# Nanobody variants against a Morganellaceae DUF2622 protein

The target was a DUF2622 domain-containing protein from Morganellaceae.

Target sequence: MANYLVRVEIYDASYKEYDELHERMLRLGFYRRITSSDGKNHNLPDGTYFGTSDWEKTTILSRVMNASKPLSKREPAVFVGVLADWAASLYQSN

Starting nanobody (the binder, numbered sequentially along its chain): DVQLQESGGGLVQAGGSLRLSCAASGSILSLEAIGWWRQAPGKEREFVARIILKDIIQLADSVKGRFTISIDSAENTLALQMNRLKPEDTAVYYCFAYLKGGYWGQGTQVTVSS

Predicted complex (target, then binder):
């Protein structure tokens, strides 16, 4: 079980493809907001997702590539990192 | 805002069962995700089980085959049925909902004695 930050870039896509990407990422357990244990929500930058998973980083990479590939006119860029700790300057969304 | 209230925690012997409930302030079926996390003393909060978009069920490997997660839409509650409990299941269990952001409940204590 680990926390992951996933950055996804799709190319030559409209807001429709970005909305679909968000839903596909949600189905994989990855959210656009990070929620601290005190209940504060922080908006991640566009194309950046946070989630907790038992999957290995390479499995997450494969699943995200499969989800994003149909939404991008060229091979999507995907970065998966284990998130041990973090600091950020982000807008709080409530 | 989503408000969550857990109930059903308590003391149980190893091998026993317990059923947790989480009541939500709005329609539970409108949530993007809802589930259970747990925190043992001195440890970080860890994932137990969740339902995404009311149909995708995920469970931690440590609880597969023993725990079942479900939504009771009539009662507007999330349930966690915990069977074959072990001492290592001892923790505070938190309900967590996601709807354009995350919301935590206050937690309910589960204690499994050997």
């Amino acid at each position: 079980m680990a926390n992951y930050l996933v950055r996804v870039e799709i190319y030559d896509a409209s807001y429709k493809e970005y909305d679909e990407l968000h839903e596909r990422m949600l189905r994989l357990g990855f959210y656009r907001r990070i929620t601290s244990s005190d209940g504060k929500n922080h908006n991640l930058p566009d194309g950046t997702y946070f989630g907790t998973s038992d999957w290995e980083k390479t499995t997450i990479l494969s699943r995200v590539m499969n989800a994003s590939k149909p939404l991008s006119k060229r091979e999507p860029a995907v970065f998966v990192g284990v998130l041990a700790d973090w600091a950020a300057s982000l807008y709080q969304s409530n | 805002d989503v408000q969550l209230q857990e109930s059903g925690g308590g003391l149980v012997q190893a091998g026993g069962s317990l059923r947790l409930s989480c009541a939500a302030s709005g329609s539970i079926l409108s949530l993007e995700a809802i589930g259970w996390w747990r925190q043992a003393p001195g440890k970080e909060r860890e994932f137990v089980a969740r339902i995404i978009l009311k149909d995708i069920i995920q469970l931690a490997d440590s609880v597969k085959g023993r725990f079942t997660i479900s939504i009771d839409s009539a009662e507007n509650t999330l349930a966690l049925q915990m069977n074959r409990l072990k001492p290592e299941d001892t923790a505070v269990y938190y309900c967590f909902a996601y709807l354009k952001g995350g919301y935590w409940g206050q937690g309910t204590q589960v204690t499994v004695s050997s």

All structures and binding outcomes described here came from computational prediction, not from measurement.

## CDR loops facing target L26, R27 and the R33 strand

The first variant, D55G/G101I, had far lower predicted affinity than the starting design. Binder D55 in CDR2 had only grazed target R27, and G101 in CDR3 had grazed target R33, T35 and N41. The variant could not be placed reliably on the target, and such faint original contacts did not explain the loss.

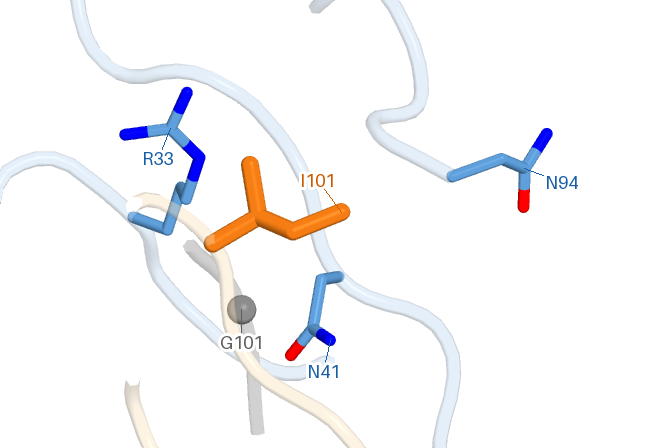
G101I near target R33, N41 and N94, with the old side chain in gray, the new one in orange and target residues in blue. Here and below, any dashes link polar atoms that lie close in one sampled model; only those that persist from model to model count as bonds in the text.

With G101D/G102D, computed binding went down sharply, and no dependable complex emerged. The backbone of binder G102 had hydrogen-bonded to target T35 and N41. Neighboring aspartates would reduce CDR3's flexibility and be costly to bury, which may have disturbed this arrangement.

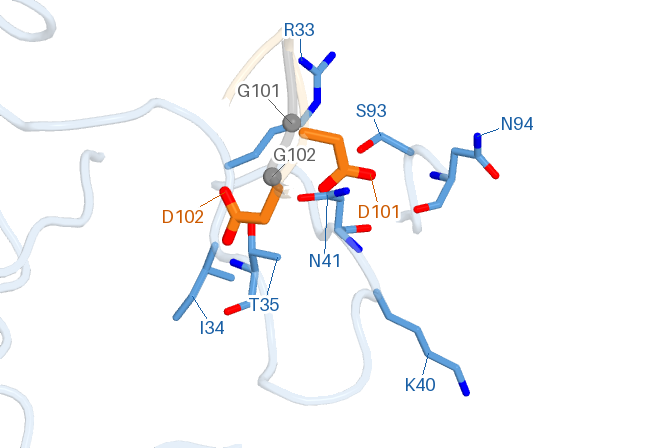
G101D/G102D laid onto the earlier pose, with target R33, T35, N41 and nearby residues.

I52W/I56G was predicted to be strongly deleterious. In CDR2, I52 had rested against target L26 and I56 against target R27, both in a helix. The variant's orientation was uncertain; tryptophan may have crowded the helix, or glycine may have removed useful support.

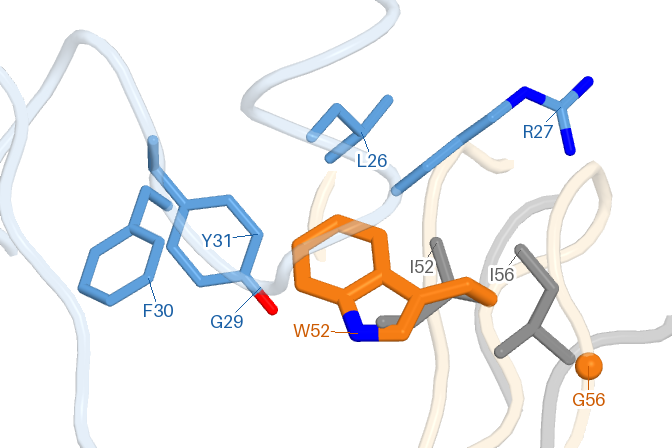
I52W/I56G laid onto the earlier pose, beside target L26, R27 and Y31.

The predicted effect of E32P/Y98M was strongly negative, with no trustworthy binding mode. Binder E32 in CDR1 had leaned on target L26, while Y98 in CDR3 had packed against target Y31 and hydrogen-bonded to the backbone of target R33. Proline may have distorted CDR1, though its effect could not be separated from methionine's.

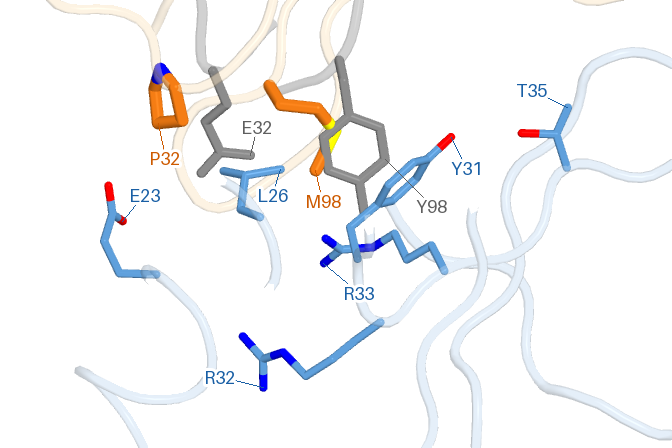
E32P/Y98M with target L26, Y31 and R33.

E32F/L59E was predicted to diminish binding greatly and gave no settled placement. Phenylalanine may have been too bulky where binder E32 met target L26. Alternatively, glutamate at CDR2 position 59, where leucine had brushed target D54, may have brought like charges together.

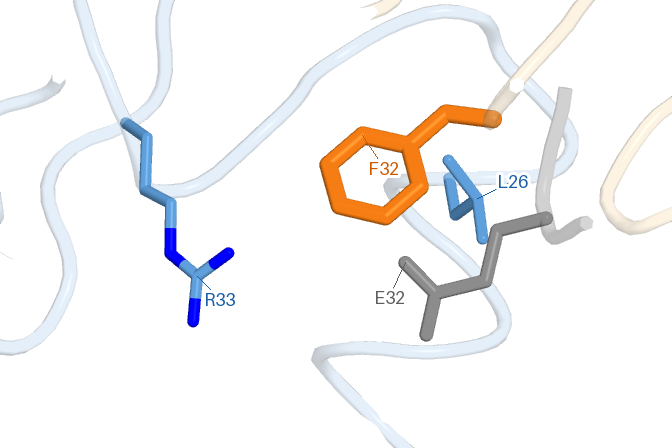
E32F beside target L26 and R33.

For I56R/G102L, predicted affinity was higher, and this variant replaced the starting design as the incumbent. Binder R56 exchanged isoleucine's packing on target R27 for a hydrogen bond to that residue's backbone. L102 packed against target R33 and N41, keeping the backbone bond to N41 but not the one to T35.

The nanobody also shifted. Its Y98, Y103 and W104 gained packing on target L26, N94 and T35, respectively, while its L53 left the helix and its R50 lost a hydrogen bond to target Y31. Leucine plausibly filled space that glycine had left empty, but neither change was tested alone.

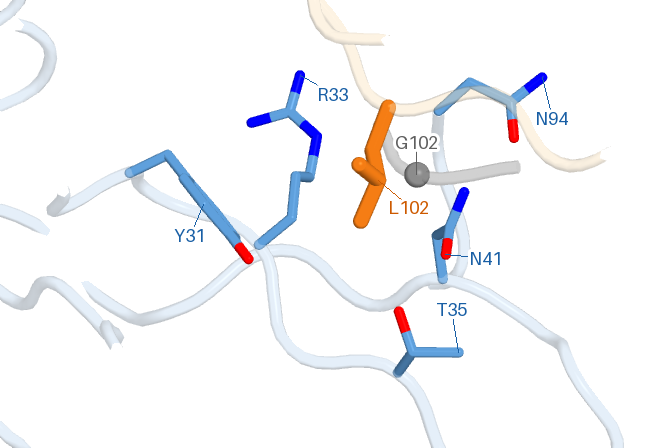
G102L among target Y31, R33, T35, N41 and N94.

## CDR2 and CDR3 around target G29, Y31 and N41

Computed binding went down with R50Q/G101H. In CDR2, R50 had packed on target G29 and hydrogen-bonded to the backbone of target T52; the shorter glutamine kept neither contact. Binder Q58 picked up a bond to that backbone, and H101 bonded to target R33, but binder Y103 came away from target N94. The new bonds apparently did not offset the losses.

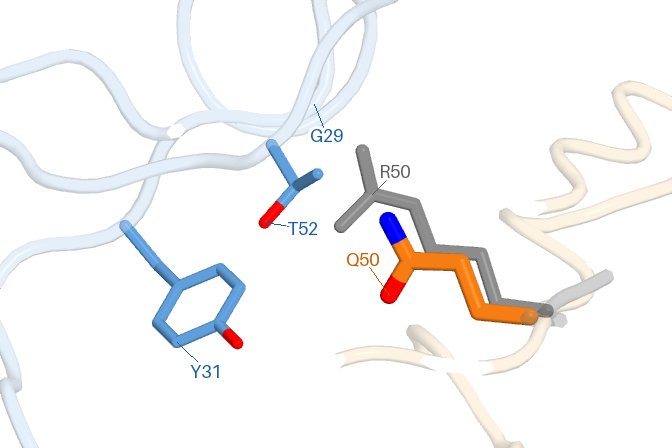
R50Q with target G29, Y31 and T52.

R56V/L102M was predicted to be highly deleterious, and its position on the target was unresolved. Valine could not supply the side-chain hydrogen bond from binder R56 to target R27. Methionine, although nonpolar, may have fitted against target R33 and N41 less well than branched leucine.

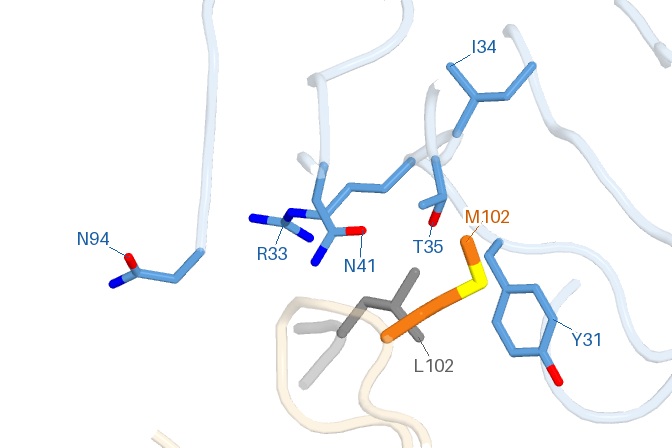
L102M near target Y31, R33, T35 and N41.

I52Y/L102R had a large negative predicted effect, leaving no credible docking arrangement. Binder I52 now lay against target R27, where a tyrosine ring may not have fitted. Arginine at binder position 102 would also have put a positive charge beside target R33.

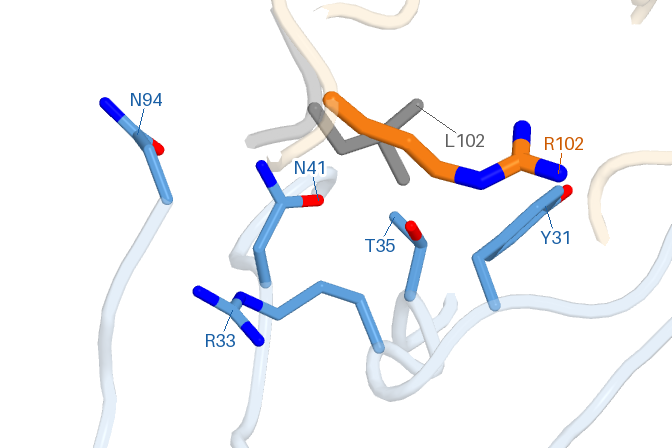
L102R laid onto the earlier pose, near target Y31, R33 and N41.

Predicted affinity was far lower for I52Q/K100H. Binder I52 had packed on target R27, whereas K100 in CDR3 had only skimmed target E23, R33 and N94. With no reliable structure for the variant, the contacts could not show which change was responsible.

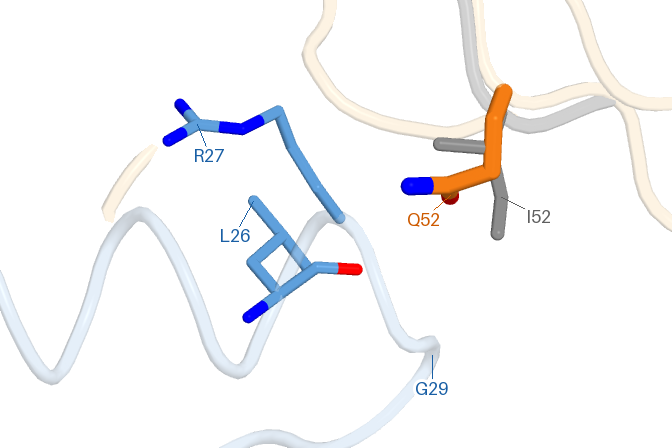
I52Q laid onto the earlier pose, beside target L26, R27 and G29.

R56Y/G101L was predicted to diminish binding severely and yielded no well-defined complex. Tyrosine may have been unable to reproduce binder R56's bond to the target R27 backbone. Binder G101 had hardly touched target N94, so any cost of replacing it might have come from loop shape.

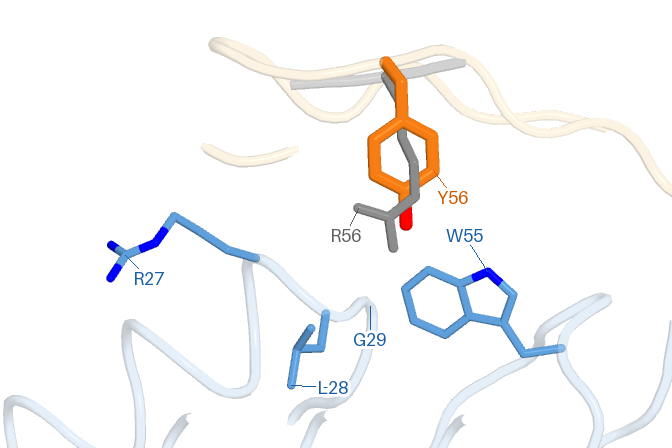
R56Y laid onto the earlier pose, with target R27, L28, G29 and W55.

With I52F/R56Y, computed binding went down steeply, and the placement was again uncertain. Both original binder residues had contacted target R27, I52 by packing and R56 by hydrogen bonding. Tryptophan, tyrosine and phenylalanine at position 52 had now all appeared in much weaker predicted binders, suggesting limited room for a ring.

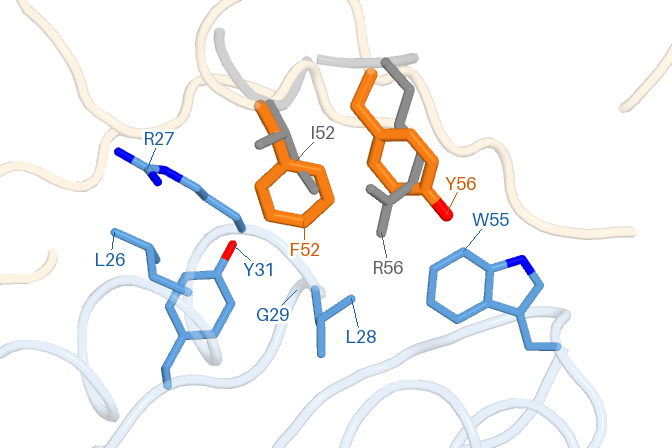
I52F/R56Y near target L26, R27, Y31 and W55.

The predicted effect of R56K/L102G was heavily negative, with no convincing binding geometry. Restoring glycine removed the binder side chain that had packed on target R33 and N41. Lysine preserved the charge at position 56, but may have lacked arginine's reach toward the target R27 backbone.

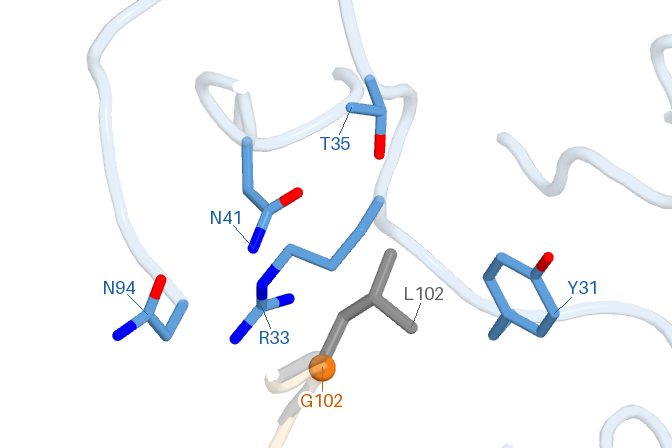
L102G laid onto the earlier pose, among target Y31, R33, T35 and N41.

## CDR2 between the target helix and M1

I52Q/Q58L was predicted to boost binding greatly and became the incumbent. Where isoleucine had packed on target R27, binder Q52 hydrogen-bonded to the backbones of target L26 and R27 and to target Y31. In the same CDR, Q58 had made no lasting contact, but L58 packed on target M1 and D54. Binder L53 returned to target R27, while binder K64 lost a salt bridge to target D54.

An amide suits exposed backbone groups, and leucine suits a methionine neighbor. Since I52Q had also been part of I52Q/K100H, either H100 had been costly there or Q52 needed L58 alongside it.

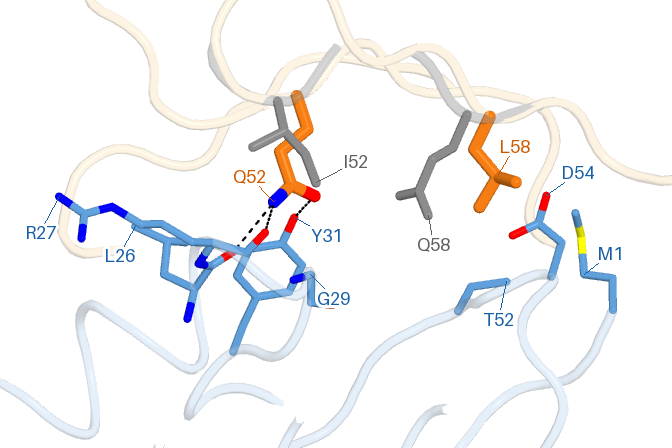
I52Q/Q58L with target M1, L26, R27, Y31 and D54.

## CDR3 and its neighbors around target Y31 and R33

G101Y/Y103G was predicted to be deleterious. Binder Y101 packed on target R33, which glycine had only brushed, but binder L102 lost its own packing there. In addition, G103 gave up the contact that binder Y103 had made with target N94. The new ring may simply have displaced a useful neighbor.

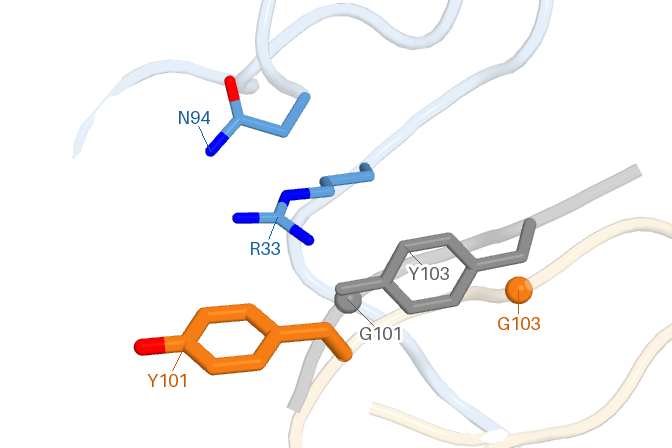
G101Y/Y103G beside target R33 and N94.

Predicted affinity was much lower with R50Q/Y98R, which could not be positioned with any certainty. Binder R50 had bonded to the target T52 backbone, and Y98 had packed on target L26 and Y31. Arginine probably suited that largely nonpolar patch poorly, especially near target R33, although R50Q may also have contributed.

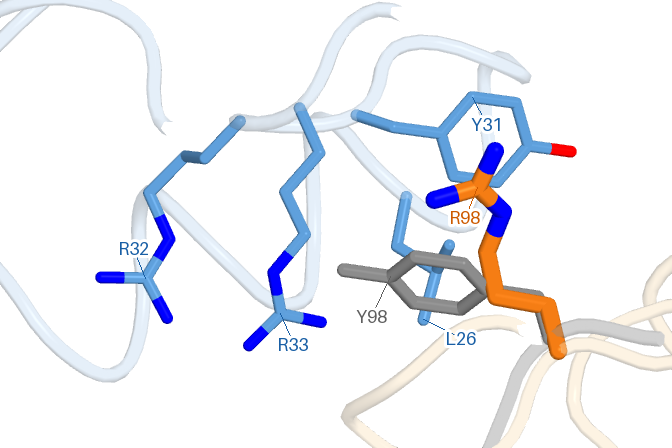
Y98R near target L26, Y31, R32 and R33.

Computed binding went up with F96L/Y98I, making it the incumbent. At CDR3 position 96, neither phenylalanine nor leucine held a persistent target contact. Binder I98 kept tyrosine's packing on target Y31 but not on L26; binder L102 also reached target Y31, while L53 left target R27. Smaller side chains may have let CDR3 settle around Y31, but the contacts did not clearly account for the gain.

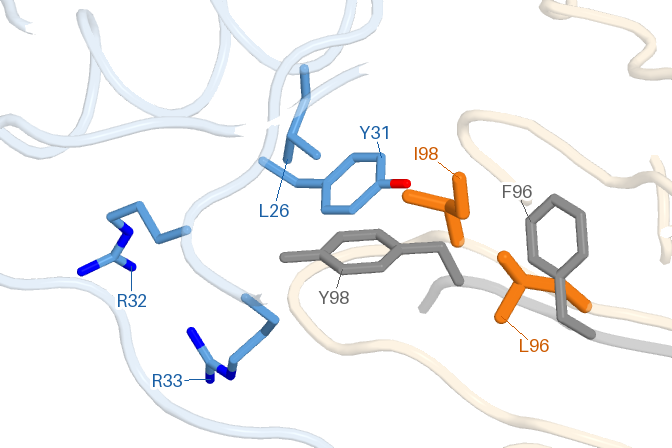
F96L/Y98I with target L26, Y31, R32 and R33.

## The interface edges near target M1 and E23

E32L/L58Q was predicted to diminish binding substantially. Binder L32 kept glutamate's packing on target L26 but lost target R27, whose positive charge had presumably favored the acid. Binder Q58 only skimmed target S53 and D54, where leucine had packed against both and against M1.

Elsewhere, binder W37 left target F50, Q52 lost its bond to target L26, and W104 lost its bond to target T35. Binder E44 gained packing on target S37, but the interface appeared looser overall.

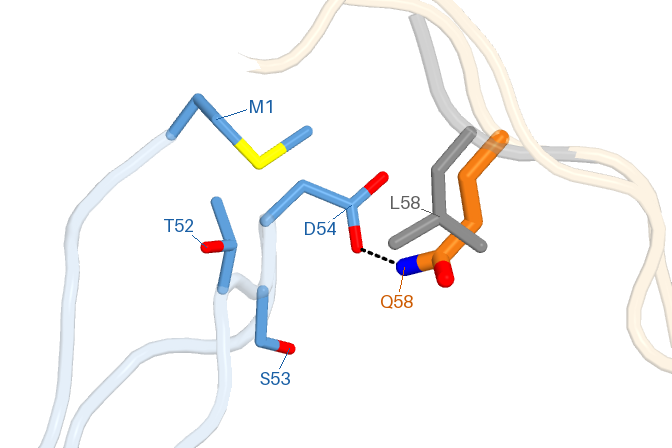
L58Q with target M1, T52, S53 and D54.

The predicted effect of K100E/Y103S was negative. Binder K100 had lightly touched target L26 and R33, and E100 formed a backbone hydrogen bond to R33. Binder S103 lost tyrosine's faint contact with target N94. These small differences explained little, though glutamate may have been unfavorable near target E23.

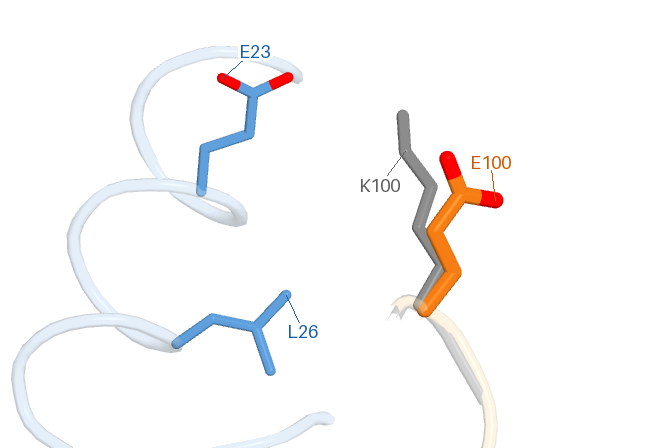
K100E near target E23 and L26.

## What the predictions favor for this target

The best design overall carried I52Q/I56R/Q58L/F96L/Y98I/G102L. Its predicted affinity was far higher than the starting design's, and its interface was modelled with confidence.

Final sequence: DVQLQESGGGLVQAGGSLRLSCAASGSILSLEAIGWWRQAPGKEREFVARIQLKDRILLADSVKGRFTISIDSAENTLALQMNRLKPEDTAVYYCLAILKGLYWGQGTQVTVSS

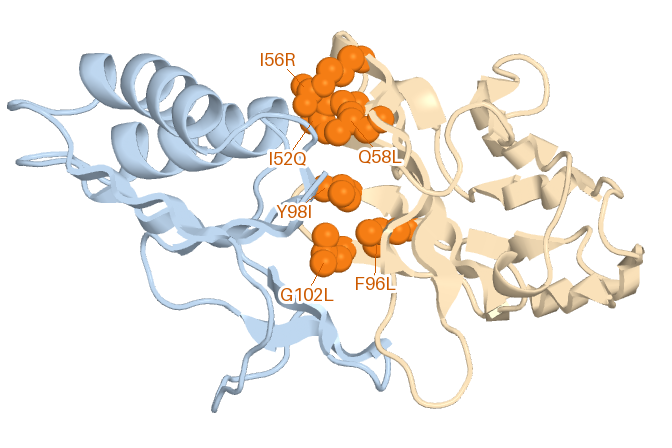
The whole final complex, with the target in pale blue, the binder in pale orange and side chains that differ from the start as orange spheres.

Around the target helix, the predictions favored polar side chains of suitable reach. Binder E32 packed on target L26 and R27, and Q52 hydrogen-bonded to their backbones. Binder R50 bonded to the target T52 backbone, while R56, in this design, formed a salt bridge with target D54 and packed on W55.

On either side, branched nonpolar residues were favored: binder L58 against target M1, S53 and D54, I98 against target Y31, and L102 against target Y31, R33 and N41. The backbone of L102 also bonded to target N41 and N94. The nanobody framework completed the interface, with W37 on target F50, F47 on target M1 and T52, Q39 bonded to the target S37 backbone, and W104 bonded to target T35 and N41.

The predictions argued against aromatic rings at binder position 52, charged residues at 102, arginine at 98, and shrinking Y103. Every tested replacement of binder E32, R50, R56, K100 or G101 also came with lower computed binding. Because all changes were made in pairs, these preferences remain inferences about individual positions.